# A nanobody against a BIG2 domain-containing protein

A phenylalanine stands out among the mostly polar residues of this site, which spans strands and loops of a BIG2 domain-containing protein from Gongylonema pulchrum. Nothing here is measured in a lab: structures and outcomes are all computed predictions.

Target: MSRILSCFYTVLIIRFAVQVDFEDEYRIPRDSRPGTVFGSVVAKSGTTVEYFTTNFNGETTSNAVQWADVDRRTGELRIIRNPKGRFANMEITMVSEGFTKTVTVSFLL

Starting nanobody: QVQLQESGGGLVQAGGSLRLSCTYSGQIYRIRYLGWFRQAPGKERETVATINMMNGNTQYADAVKGRFTISRDNAKDTVYLEMNSLKPEDTAVYYCASARPNSDPDEYDNWGQGTQVTVSS

A model of the two together, with the target as the first chain:
């Protein structure tokens, strides 16, 4: 096989890093009501992206009650329960064809 | 800013035990991992033990497995290193360090001042 034909069969797949637009930290009023949208996480992948909360905790890793979530389809961040504690951290995993990434968002009360 | 303060170092005979403490304060929500590191004179700093502050998972250097235990007390904002069956080779300055969320893996960017542990034979 000639070197020219070998070059045609060698596919150099260059995957650009998928950019994720998000704020690292959000200031959350303690009296925030369930249903309030306060931010978003947006992955620029070019295909459909799904967003999942894959970890949520506050000052302790045990018995933490999740009070914020991410919309599976839109990446919107929403209060789902009265906020508690001094802070919380949420891991969000974004899944798309050929792409999986996890980021952490912090909530300050 | 996160502040880390180590305590509990000292002189101990081989076979003995010490417990180190790392008290953290300030913007503590920026602590994704907390770890103990050590540096003996003339050697590179090495990882001893780490704890994931999100899920509690721990990791240990092979040299200390079964002898050292890392743990946390959230009520006191403190992480401990319980050191048992100490050997002269454990002699070093021990540092507490923290890593932020979303940082590169194993990038510890905030360090305490260190506490000396000396193990005599």
């Amino acid at each position: 096989m000639s070197r020219i034909l070998s070059c045609f069969y060698t596919v150099l797949i260059i995957r650009f890093a998928v950019q994720v637009d998000f704020e690292d930290e959000y200031r959350i009023p303690r009296d925030s009501r369930p249903g309030t949208v306060f931010g978003s996480v947006v992955a620029k992948s070019g295909t459909t992206v799904e967003y999942f909360t894959t970890n949520f905790n506050g000052e302790t890793t045990s018995n933490a009650v999740q009070w914020a979530d991410v919309d599976r389809r839109t990446g919107e961040l929403r209060i789902i329960r009265n906020p508690k504690g001094r802070f919380a951290n949420m891991e969000i995993t974004m899944v798309s064809e050929g792409f999986t990434k996890t980021v952490t968002v912090s909530f300050l009360l | 800013q996160v502040q880390l303060q180590e305590s509990g170092g000292g002189l101990v005979q081989a076979g003995g035990s010490l417990r180190l403490s790392c008290t953290y304060s300030g913007q503590i929500y920026r602590i994704r991992y907390l770890g103990w590191f050590r540096q003996a004179p003339g050697k590179e700093r090495e990882t001893v033990a780490t704890i994931n502050m999100m899920n509690g998972n721990t990791q240990y250097a092979d040299a200390v497995k079964g002898r050292f235990t890392i743990s946390r007390d959230n009520a006191k904002d403190t992480v401990y290193l319980e050191m048992n069956s100490l050997k002269p080779e454990d002699t070093a300055v021990y540092y507490c360090a923290s890593a932020r969320p979303n940082s590169d893996p194993d990038e510890y960017d905030n360090w305490g001042q260190g506490t000396q542990v000396t193990v005599s034979s």

Numbering is sequential along each chain and follows no antibody scheme. Each trial modifies the parent sequence, the best design so far.

## CDR1 and its neighbouring loops

Trial 1 evaluates Y29A with N102Q, and the result is predicted to bind far more loosely than the parent sequence. In CDR1, Y29 hydrogen-bonds to target E25 and lies against F87 and L108, while N102 in CDR3 bonds to the backbone of target T104. The variant cannot be placed reliably, plausibly because alanine leaves that hydrophobic surface uncovered.

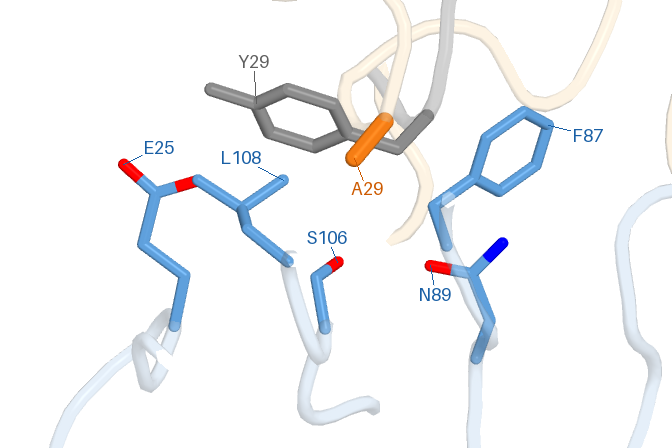
Y29A near target E25, F87 and L108, with the old side chain gray, the new one orange and target residues blue. Here and below, any dashes link polar atoms that lie close in one sampled model; the discussion ignores those that don't recur across predictions.

In trial 2, carrying Y29W and R32Y, the binder is predicted to bind better. W29 keeps the tyrosine's contacts, including a backbone hydrogen bond to target N89. Y32 trades a salt bridge with target E91 for a hydrogen bond, still bonds to T104, and rests against both. Broader aromatic contact may help at either position, and both substitutions enter the parent sequence.

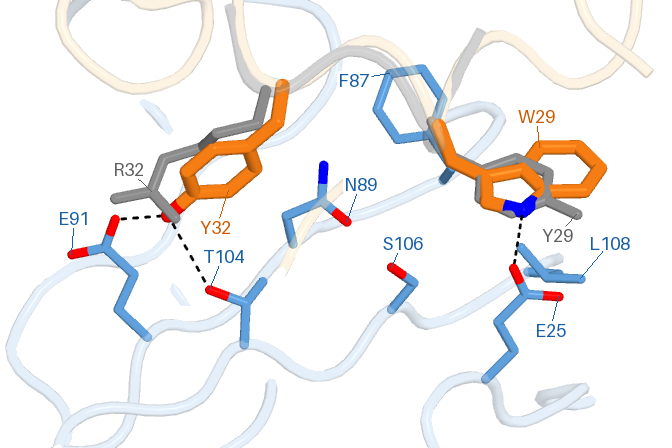
Y29W and R32Y beside target E25, F87, E91 and T104.

Under W29Y and M54L, in trial 3, modelled binding is far worse. In CDR2, L54 retains methionine's contacts with target N55, N57, N89 and E91, while Y29 loses the backbone bond to target N89. These small differences hardly explain so large a drop.

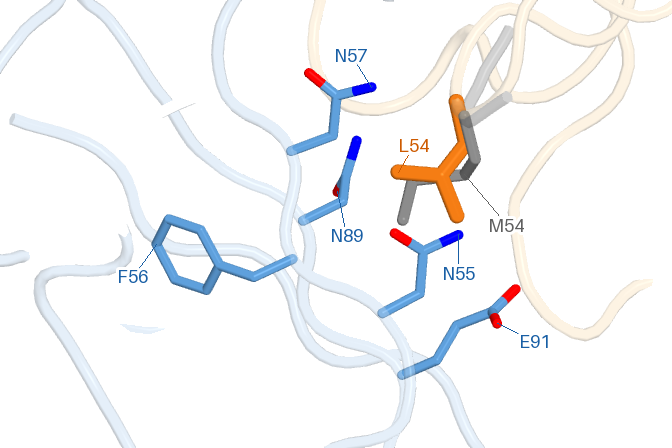
M54L among target N55, N57, N89 and E91.

In trial 4, the interaction made by the W29S and Y32N variant is expected to lose much of its strength. No dependable binding position emerges. Small polar side chains probably cannot replace the rings covering target F87, L108 and T104.

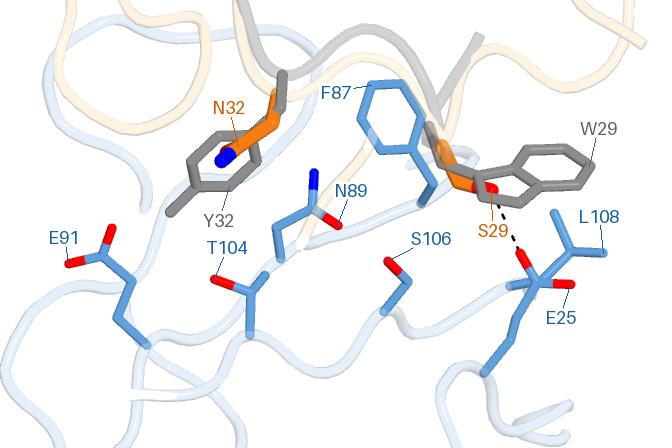
W29S and Y32N near target F87, E91, T104 and L108.

Trial 5 looks at W29Y with N102L. Predicted call: greatly reduces binding. Y29 keeps tryptophan's partners and adds target S106, but L102 gives up asparagine's contact with target F22 and its bond to the T104 backbone. Binder Y32 also loses its hydrogen bonds and P101 leaves target T104, suggesting that this whole side loosens.

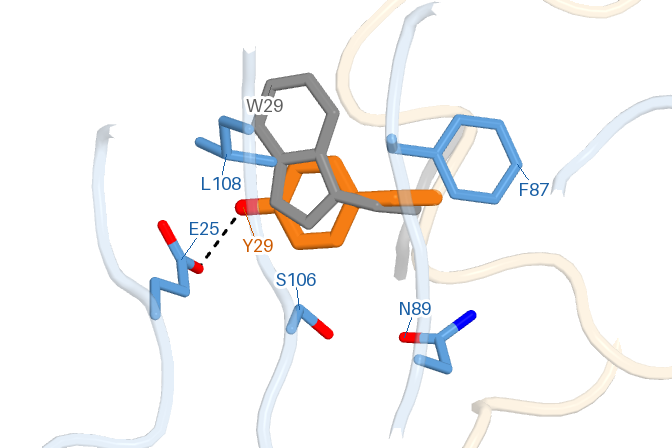
W29Y beside target E25, F87, S106 and L108.

Trial 6 evaluates Y32D with M54D, giving a far looser predicted binder with no reliable placement. Both replaced residues lie against target E91, so the new carboxylates may be repelled there as well as covering less surface.

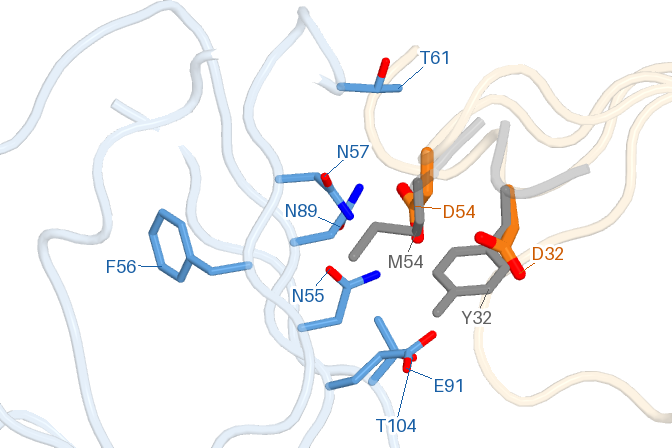
Y32D and M54D near target N57, N89, E91 and T104.

Carrying W29R and N102L in trial 7, the binder is modelled to bind far worse, and its position is uncertain. Arginine could pair with target E25 but probably suits F87 and L108 poorly. Leucine has no side-chain amide to offer the target T104 backbone.

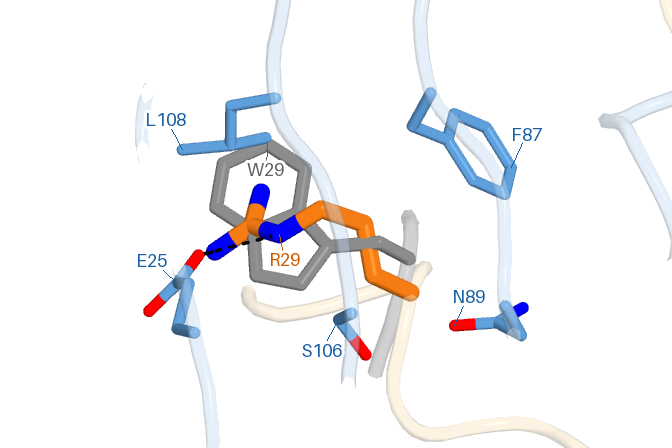
W29R near target E25, F87 and L108.

## The target strand around T104

Under Y32L and N102Y, in trial 8, predicted binding is worse. Y102 keeps the bond to the target T104 backbone and touches V103 instead of F22. L32 finds no stable partner, and binder P101 leaves target T104. These losses may outweigh a new contact between framework N74 and target E59.

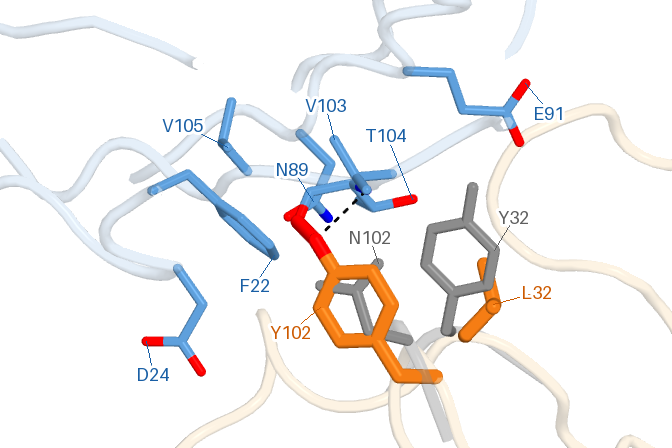
Y32L and N102Y beside target F22, E91, V103 and T104.

In trial 9, the interaction made by the Y32F and N55T variant loses computed strength. Binder position 55 only grazes the target's own N55, before and after. F32 still meets target T104 but loses both hydrogen bonds and all contact with E91, an uncompensated loss that may explain the decline.

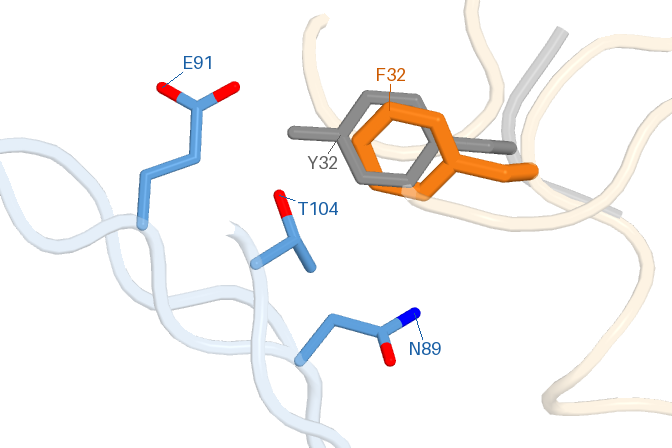
Y32F beside target N89, E91 and T104.

Trial 10 looks at R30K with N102K. Predicted call: reduces binding. Despite keeping the charge, K30 loses arginine's salt bridge to target E25. K102 scarcely reaches target T104, and binder Y32 lets go of it too, so either substitution could be responsible.

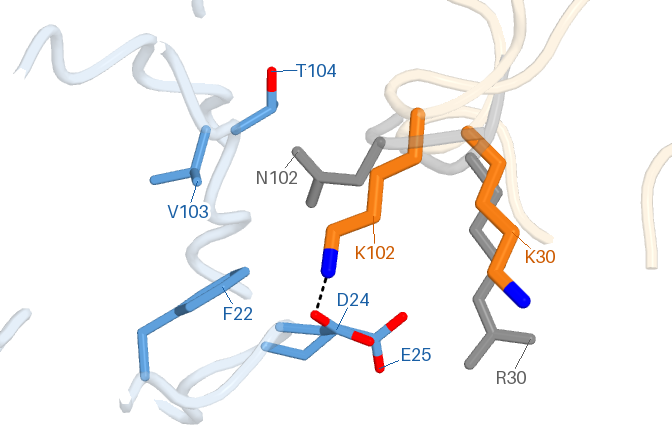
R30K and N102K near target F22, E25 and T104.

## Target F87 and the CDR3 flank

Trial 11 evaluates I28G with W29H, and the resulting binder is predicted to be far looser. G28 all but loses isoleucine's contact with target F87. H29 keeps tryptophan's side-chain partners but not the backbone bond to target N89. Thinner hydrophobic cover and a more flexible loop are plausible causes.

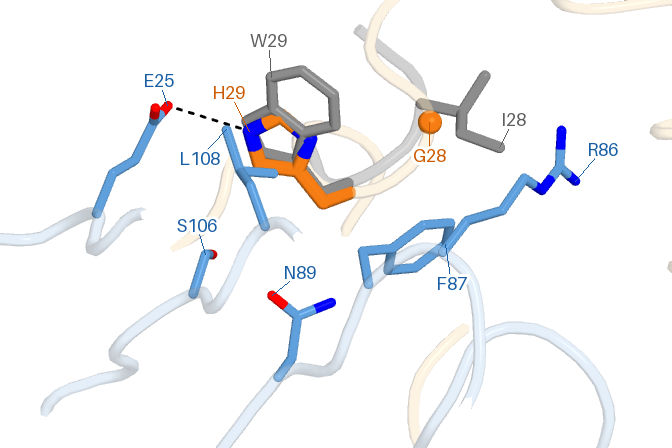
I28G and W29H beside target E25, F87 and N89.

Carrying P101V and N102D in trial 12, the binder is expected to bind worse. V101 still touches target T104, but D102 holds no lasting contact, perhaps because acidic target D24 is nearby. The nanobody shifts, separating its Y32 from target T104 and its M54 from target N55.

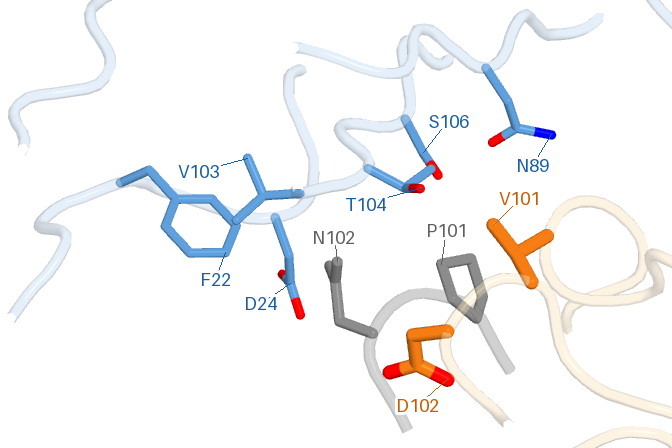
P101V and N102D near target F22, D24 and T104.

## CDR2 and the target asparagines

Under Y32I and M53Q, in trial 13, predicted binding is better. I32 leaves target E91 and T104 to rest on N89, so tyrosine's hydrogen bonds appear dispensable here. Where M53 only brushes the target, Q53 makes a backbone hydrogen bond to N57. Binder M54 loses its own such bond and meets target F56 and M90 instead of E91. This reseating may explain the gain, though neither substitution is tested alone. Both enter the parent sequence.

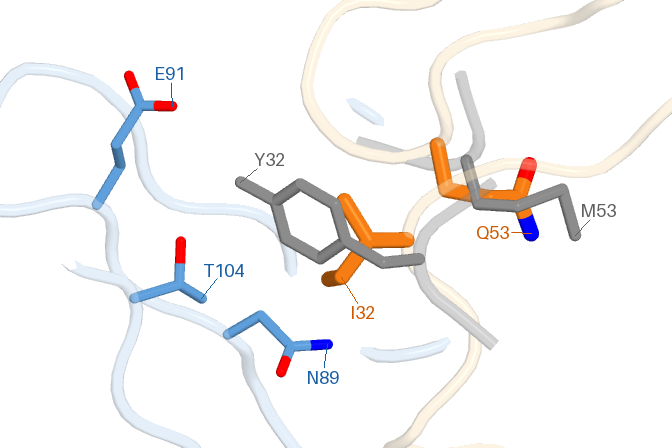
Y32I and M53Q with target N89, E91 and T104.

In trial 14, the interaction made by the W29F and M54W variant is predicted to weaken sharply, leaving no trustworthy placement. Phenylalanine's ring cannot hydrogen-bond to target E25, and tryptophan may be too bulky where flexible methionine fits against target N57 and N89.

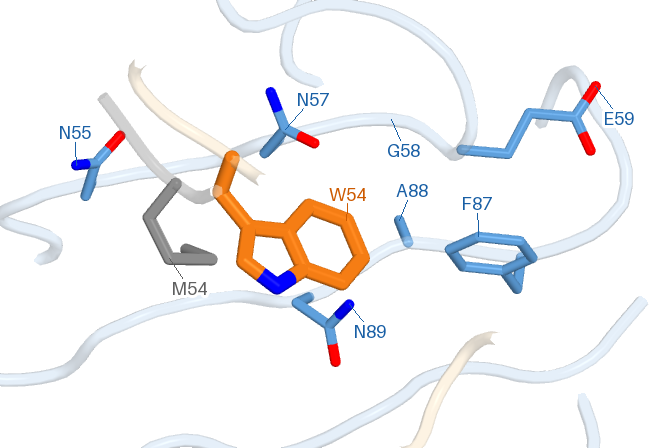
M54W near target N55, N57 and N89, with the variant laid onto the parent's pose.

## CDR1 against target F87

Trial 15 looks at I28L with W29F. Predicted call: reduces binding. Both residues still lie against target F87, but F29 lacks the hydrogen bond to target E25, and framework D77 loses its salt bridge to target R86. The polar losses may account for the decline.

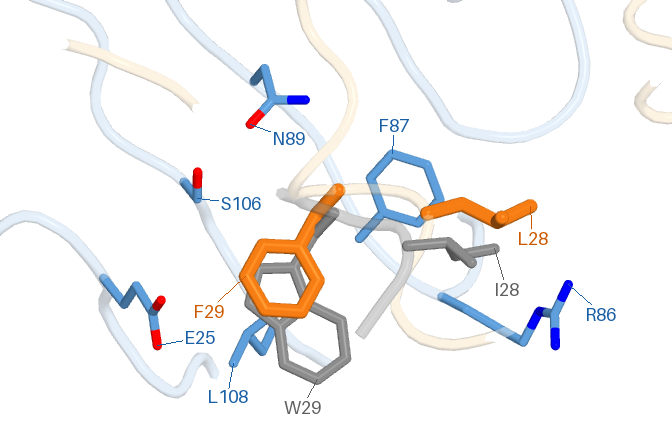
I28L and W29F beside target E25, R86 and F87.

Trial 16 evaluates I28F with W29N, and the result is a far looser binder by prediction, without a credible bound position. Asparagine probably cannot cover target F87 and L108 as tryptophan does, and a ring at binder position 28 does not appear to compensate.

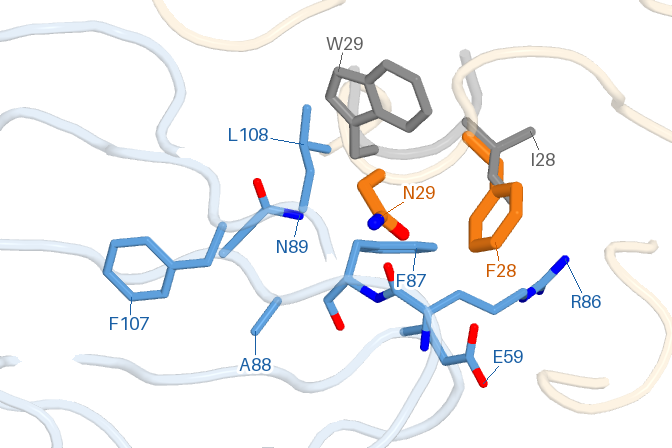
I28F and W29N near target R86, F87 and L108, with the variant laid onto the parent's pose.

## The whole interface

The best design comes from trial 13 and differs from the start by Y29W, R32I and M53Q. It is predicted to bind far better than the starting nanobody, with moderate confidence in the modelled interface.

Final nanobody: QVQLQESGGGLVQAGGSLRLSCTYSGQIWRIIYLGWFRQAPGKERETVATINQMNGNTQYADAVKGRFTISRDNAKDTVYLEMNSLKPEDTAVYYCASARPNSDPDEYDNWGQGTQVTVSS

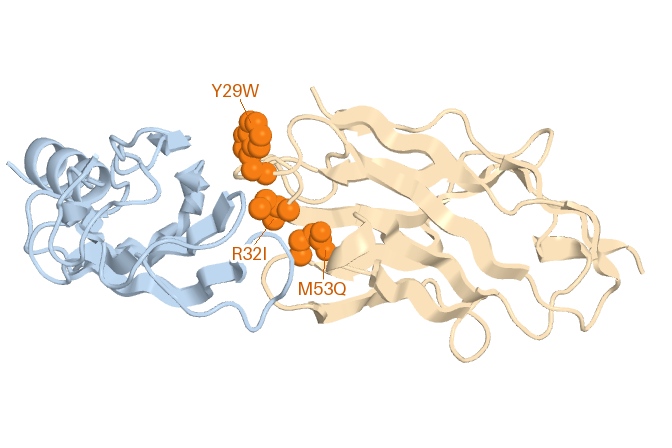
The final complex, with the target pale blue, the binder pale orange and side chains that differ from the start as orange spheres.

The predictions favor tryptophan at binder position 29, where one large ring system covers target F87 and L108 and donates a hydrogen bond to E25. Beside it, they favor hydrophobic I28 on target F87 and R30 paired with target E25. Isoleucine at 32 does best together with Q53, alongside flexible M54 among the target asparagines. In CDR3, P101 and the neutral amide of N102 hold target T104, while the unvaried framework residues N74 and D77 meet target T60 and R86.

Because substitutions come in pairs, each single-position preference is an inference. Within that limit, the predictions favor avoiding small or charged residues at binder position 29, glycine at 28, lysine at 30, acids at 32 and 54, extra bulk at 54, and replacement of N102.